Mutational analysis of a minibinder against a RelE/ParE family toxin

The target is a type II toxin-antitoxin system RelE/ParE family toxin from Actinomycetota.

Target sequence: MGRGRGRIAQPLSVTRRVIIRPAAEQDITDAVDWYAGRAPEQIGRFLDELAAAVTRSAESPRLFRTVHREVRRAALRVFPYFVWFVLDDDADLVRVIAVTHYRRDPAVVRSRLEG

Starting binder sequence: DLEEFVDAFARVLRNVRDADLPFVLARLFYRVFVKIIRRRPRRRRSGSKGEEALDESVERRLAEAYEEAVRRREEE

Predicted complex (target, then binder):
């Protein structure tokens, strides 16, 4: 409940809560399984980049503009995957709803909002 | 190569340390790897006993890395 006068000059480290939805967990499982069969040496880097993308989404969610309704996306740097997430304004909470390859039809992400 | 797979995962788990966010990721990654390892032994690979022993060793190493991450989280 602060006033606006000094808040811009006061950088507070606020840790947002993150929830990984079961469907997104399955997306990550499928991606890791695919790399395990094709390029297992890439898994560590993939997980590092995934963690970095989720961290950026939690720390600065509004830097990622919405692409459909309230869904935002963060791209991994090297791997061709998006982390799709929703910012819950009231709870200061980020919900990761999907992790999809760039070629995946985004209709899958939209269908997950219908819950 | 299964050894590279396990080493990559364990390294990620050990490097996940701060705040609730890193702990959520450690739990997620542990669950992901356990699912994948269990699926691979069930692919009917001609009943190789060496493959079964390898899977148990992998699960133990992953569980140890996960338990270490949980322990460090509790100290905060």
């Amino acid at each position: 409940m602060g006033r606006g006068r000094g808040r811009i000059a006061q950088p507070l480290s606020v840790t947002r809560r993150v929830i990984i939805r079961p469907a997104a967990e399955q997306d990550i499982t499928d991606a890791v399984d695919w790399y395990a069969g094709r390029a297992p040496e890439q898994i560590g880097r993939f997980l590092d980049e995934l963690a970095a993308a989720v961290t950026r989404s939690a720390e600065s969610p509004r830097l990622f503009r919405t692409v459909h309704r309230e869904v935002r996306r963060a791209a991994l740097r090297v791997f061709p995957y998006f982390v799709w997430f929703v910012l819950d304004d009231d709870a200061d909470l980020v919900r990761v709803i999907a992790v999809t390859h760039y070629r995946r039809d985004p209709a899958v992400v939209r269908s997950r909002l219908e819950g | 190569d299964l050894e590279e797979f396990v080493d990559a995962f364990a390294r990620v788990l050990r490097n996940v340390r701060d705040a609730d966010l890193p702990f959520v990721l450690a739990r997620l990654f542990y669950r992901v790897f356990v699912k994948i390892i269990r699926r691979r032994p069930r692919r009917r690979r001609s009943g190789s006993k060496g493959e079964e022993a390898l899977d148990e060793s992998v699960e133990r190493r992953l569980a140890e890395a996960y338990e270490e991450a949980v322990r460090r989280r509790e100290e905060e």

Every structure and outcome here reflects how a predictive model sees the interface, and none is an experimental measurement.

The first mutant of the binder, I36R/R40M, gives a large predicted loss against the starting design, which serves as the baseline. Binder I36, in helix 2, rests against target T29, V32 and D33, while R40 in the following loop forms a salt bridge with target D33. Replacing a compact hydrophobe with arginine and removing that charge pair may both matter, and the mutant has no reliable placement.

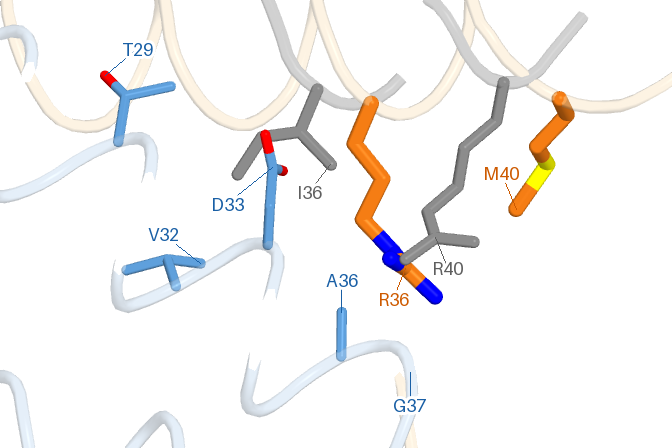
I36R/R40M near target T29, V32 and D33, with old side chains gray, new ones orange and target residues blue. The close-ups each come from a single predicted structure, whose polar contacts are dashed; the text follows the consensus of the predictions, so the two can differ.

R31S/V32L weakens the modelled interaction and leaves the binding mode uncertain. Both mutations lie in helix 2. Serine cannot reproduce the salt bridge from binder R31 to target E25, and leucine may crowd the spot where the binder's valine meets target T29 and V32.

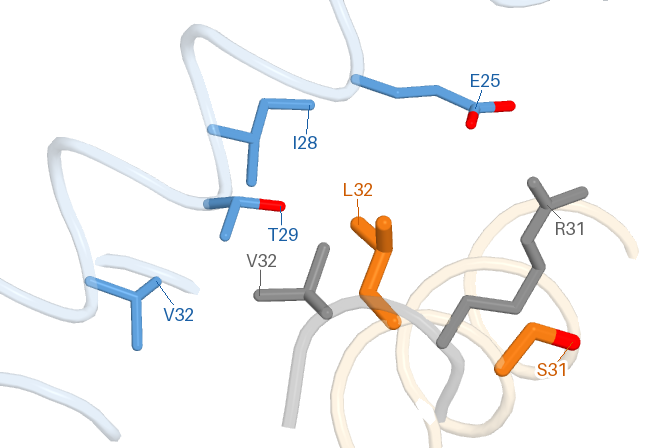
R31S/V32L beside target E25, I28, T29 and V32.

With F5W/F9I, in helix 1, the prediction is essentially unchanged. Binder F5 lies against target V32 and I43, whereas the tryptophan only grazes target L47, and position 9 has no consistent partner in either form. The binder shifts, losing its R40 salt bridge but also separating its E4 from the like-charged target E41, so the effects may cancel. The baseline stays.

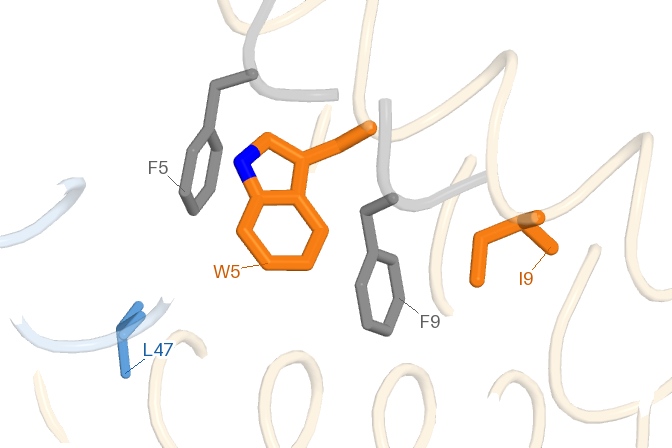
F5W/F9I near target L47, with the old binder superimposed on the new pose.

L2W/R40A is likewise neutral in the calculation and is not retained. Binder position 2 stays clear of the target. Alanine removes the salt bridge to target D33, and the repulsion between binder E4 and target E41 also disappears. The bridge thus seems dispensable, which points toward I36R as the costlier mutation in the first mutant.

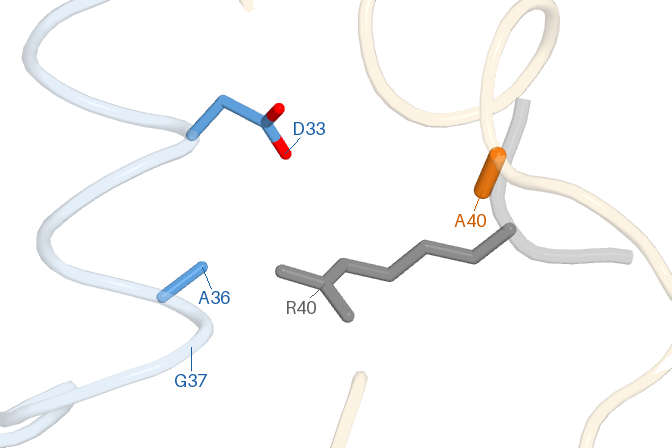
R40A beside target D33, A36 and G37.

E4A/A8I/L28F is strongly disfavored by the calculation, which cannot settle on a pose. Removing an acid near target E41 should be harmless, so the larger side chains are likelier causes. Binder A8 just brushes target G44, and binder L28, in helix 2, fits against target I20 and E25. Either site may lack room.

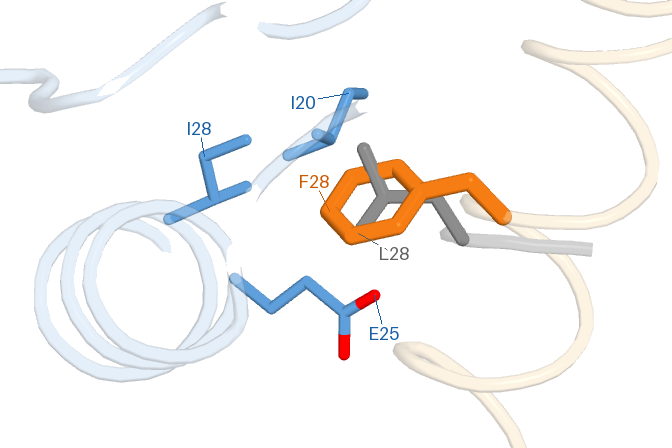
L28F among target I20, E25 and I28.

A large predicted loss also follows A8W/L25A, again without a dependable structure. Tryptophan puts still more bulk opposite target G44, while alanine shortens the helix 2 leucine that covers target A51. The mutant may therefore overfill one site and leave a gap at another.

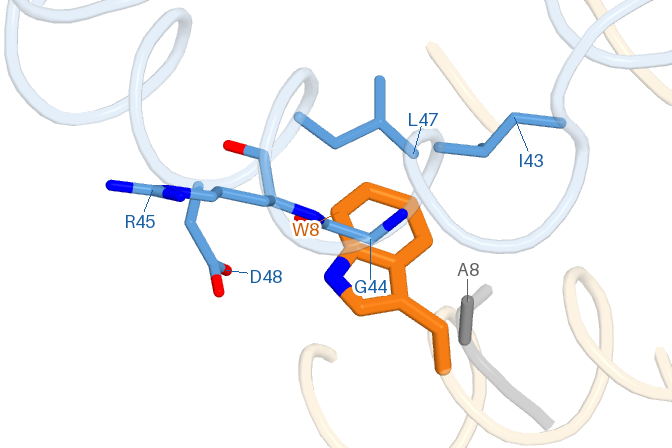
A8W near target I43, G44, L47 and D48, with the mutant superimposed on the baseline pose.

For R11K/V32L/R39Y, the modelled interaction gets much weaker and the docking is unresolved. Lysine keeps the charge of binder R11, which pairs with target D48, but offers fewer hydrogen bonds. Binder R39 has no regular partner in this baseline. V32L has now appeared in two disfavored mutants, consistent with a preference for valine, although it is never tested alone.

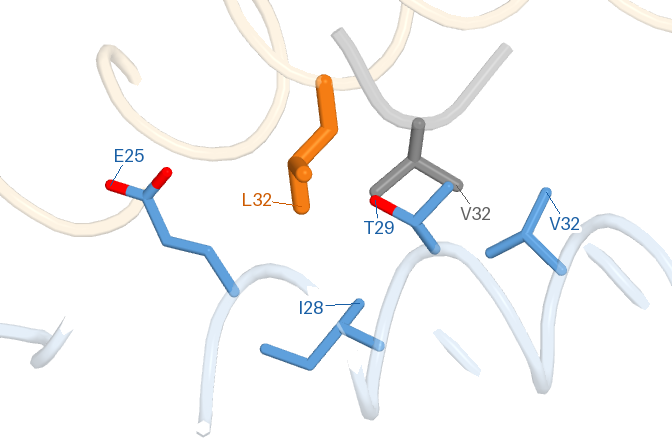
V32L facing target E25, I28, T29 and V32.

F33I/I36E produces a large predicted loss, with no trustworthy pose. Binder F33, in helix 2, spans a hydrophobic patch formed by target V32, I43 and L47, which isoleucine probably covers less well. Glutamate at binder position 36 would replace nonpolar packing with a negative charge beside target D33.

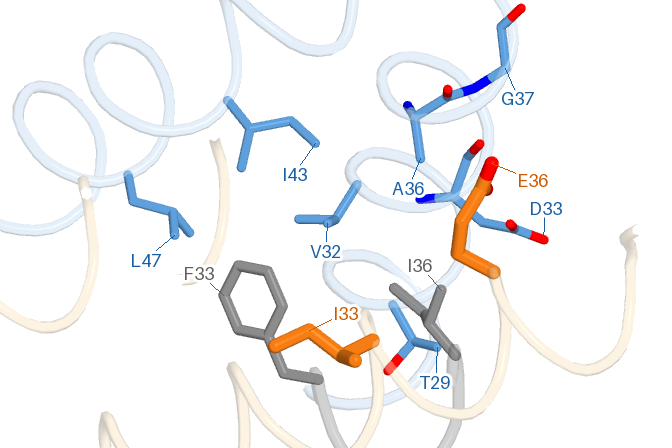
F33I/I36E near target T29, V32, D33, I43 and L47, with the mutant superimposed on the baseline pose.

The calculation heavily disfavors L21F/F33Q/K35R and finds no clear binding mode. Binder L21, in the loop before helix 2, nestles against target V18, V54 and T55, where a ring may fit poorly. Glutamine makes position 33 polar opposite a hydrophobic patch, and arginine reshapes the lysine that pairs with target E25 and leans on T29. Any of these could contribute.

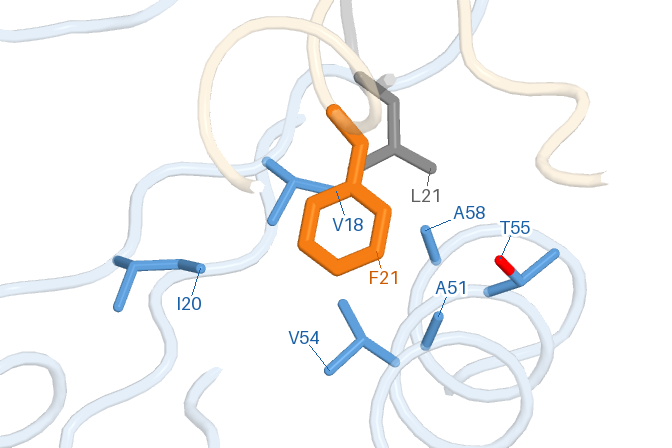
L21F among target V18, V54 and T55.

D20R/E76Q brings a predicted gain and becomes the baseline. Binder D20, in the loop before helix 2, has no lasting contact, and the arginine only skims target V14 and T15. Position 76 remains uninvolved. Elsewhere, binder L25 gains packing against target V54, and binder R39 gains a salt bridge with target D30. Removing two acids may suit this acidic face, but neither mutation can be credited separately.

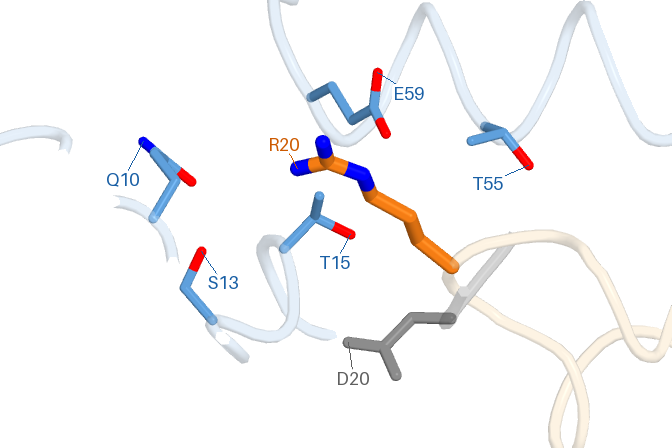
D20R near target S13, T15, T55 and E59, with the old binder superimposed on the new pose.

F33M/R39L/R40I makes the modelled interaction weaker. Methionine loses the contact of binder F33 with target L47, and leucine gives up the salt bridges that binder R39 now makes with target D30 and D33. Position 40 grazes target A36 either way. The binder shifts, gaining contacts with target V18, I20 and T55, but its V12 leaves target L47, its N15 loses a hydrogen bond to target D48, and its R31 no longer packs against target E25. The exchange appears unfavorable overall.

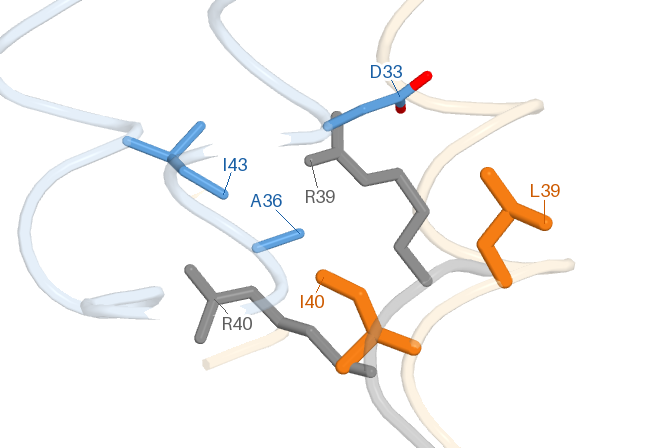
R39L/R40I near target D33, A36 and I43, with the old binder superimposed on the new pose.

R17E/R45G is favored by the calculation and is carried forward. Neither binder position, in helix 1 and the loop after helix 2 respectively, holds a contact with the target before or after mutation, so the contacts do not explain the gain. It also shows that making the binder more positive is no general rule.

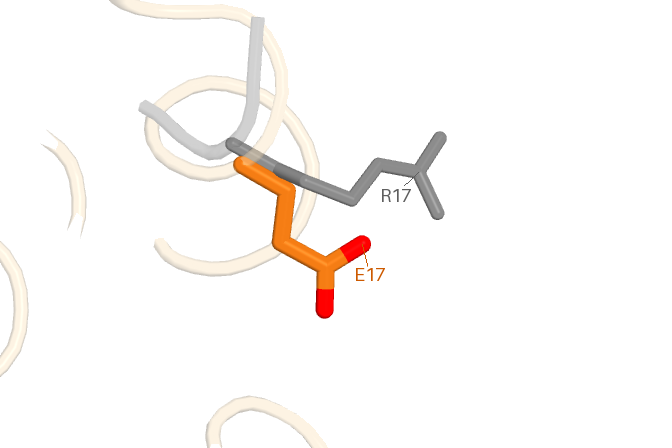
R17E, with no target residue near enough to be drawn.

With L28F/I36F/R39K comes a large predicted loss and an undetermined pose. Rings replace two aliphatic binder residues, one fitted against target I20, E25 and I28 and the other against T29, V32 and D33. Lysine may also bridge target D30 and D33 less readily than arginine. Both mutants containing L28F fare badly, suggesting limited space there.

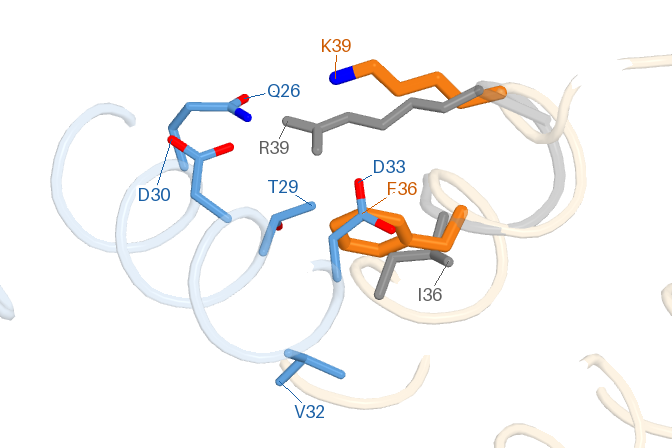
I36F/R39K near target T29, D30, V32 and D33, with the mutant superimposed on the baseline pose.

E4A/V24L/R73Y yields a large predicted gain and becomes the baseline. In helix 2, binder V24 reaches only target V18, whereas leucine reaches both V18 and I20 on the target's strand. Binder positions 4 and 73 have no persistent contacts before or after. The added hydrophobic packing is the most plausible explanation, although V24L is not isolated.

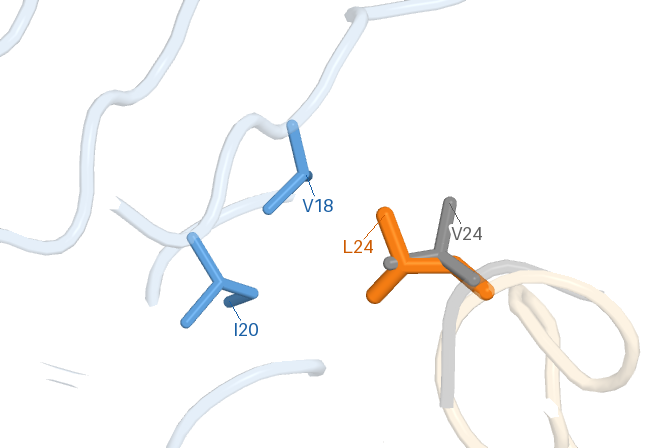
V24L against target V18 and I20.

The modelled interaction becomes far weaker with N15G/R31M, and the binder cannot be placed with confidence. Glycine removes the hydrogen bond and packing between binder N15 and target D48, and may loosen helix 1. Methionine could preserve some of binder R31's packing on target E25, but not its salt bridge. As with R31S, loss of this charge accompanies a poorer prediction.

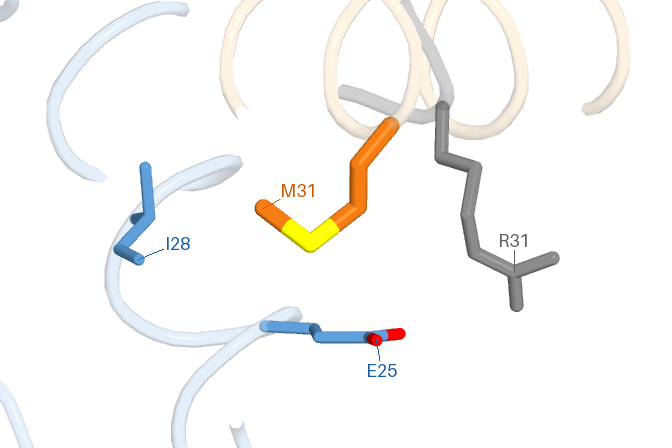
R31M beside target E25 and I28.

I36L/E75A is strongly disfavored by the calculation. Leucine meets the same target residues as isoleucine, T29, V32 and D33, and binder position 75 in helix 3 has no stable partner, so the contacts leave the loss unexplained. Every mutant replacing I36 shows a large predicted loss, which hints that isoleucine's particular shape matters, though another mutation is always present.

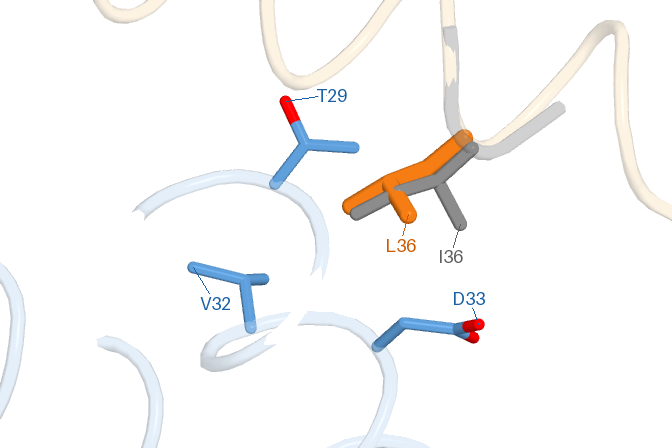
I36L against target T29, V32 and D33.

The best design overall combines D20R/E76Q, R17E/R45G and E4A/V24L/R73Y. It shows a large predicted gain over the starting binder, and its interface is modelled with confidence.

Final binder sequence: DLEAFVDAFARVLRNVEDARLPFLLARLFYRVFVKIIRRRPRRRGSGSKGEEALDESVERRLAEAYEEAVRRYEEQ

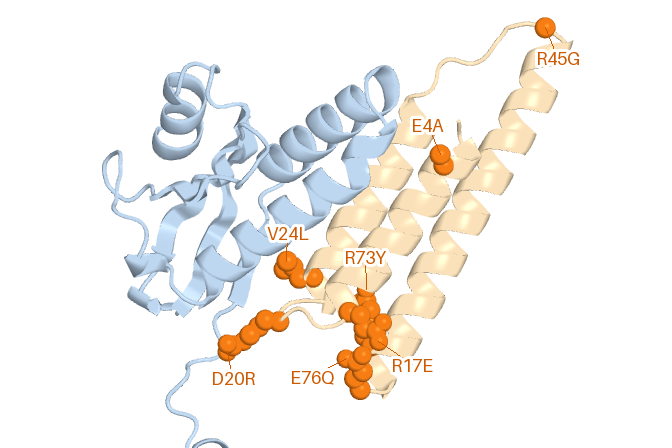
The final complex, with the target pale blue, the binder pale orange and side chains that differ from the start as orange spheres.

Against this target, the predictions favor a closely fitted hydrophobic surface, supplied mainly by binder helix 2. Binder L21 and L24 cover target V18, with L24 extending to I20, and binder L28 meets target I20, E25 and I28. Binder L25 and F29 cover target A51, while V12, F29 and F33 gather around target L47. The beta-branched binder residues V32 and I36 sit against target T29 and V32. These sites appear to want medium-sized aliphatic side chains, with aromatic rings at 29 and 33.

Around that surface, the predictions favor basic or hydrogen-bonding partners for the target's acids. In the final model, binder R31 and K35 pair with target E25, binder R39 with target D30 and D33, and binder R20 with target E59, while binder N15 hydrogen bonds to target D48. Binder F5 and R40 appear more replaceable.

With the caveat that all mutations are tested in groups, the predictions argue against added bulk at binder positions 8, 28 and 32, trimming L25, replacing F33 or I36, and removing the polar groups of N15, R31 or R39. Extra size looks most useful where it reaches an additional hydrophobic partner, as leucine does at position 24.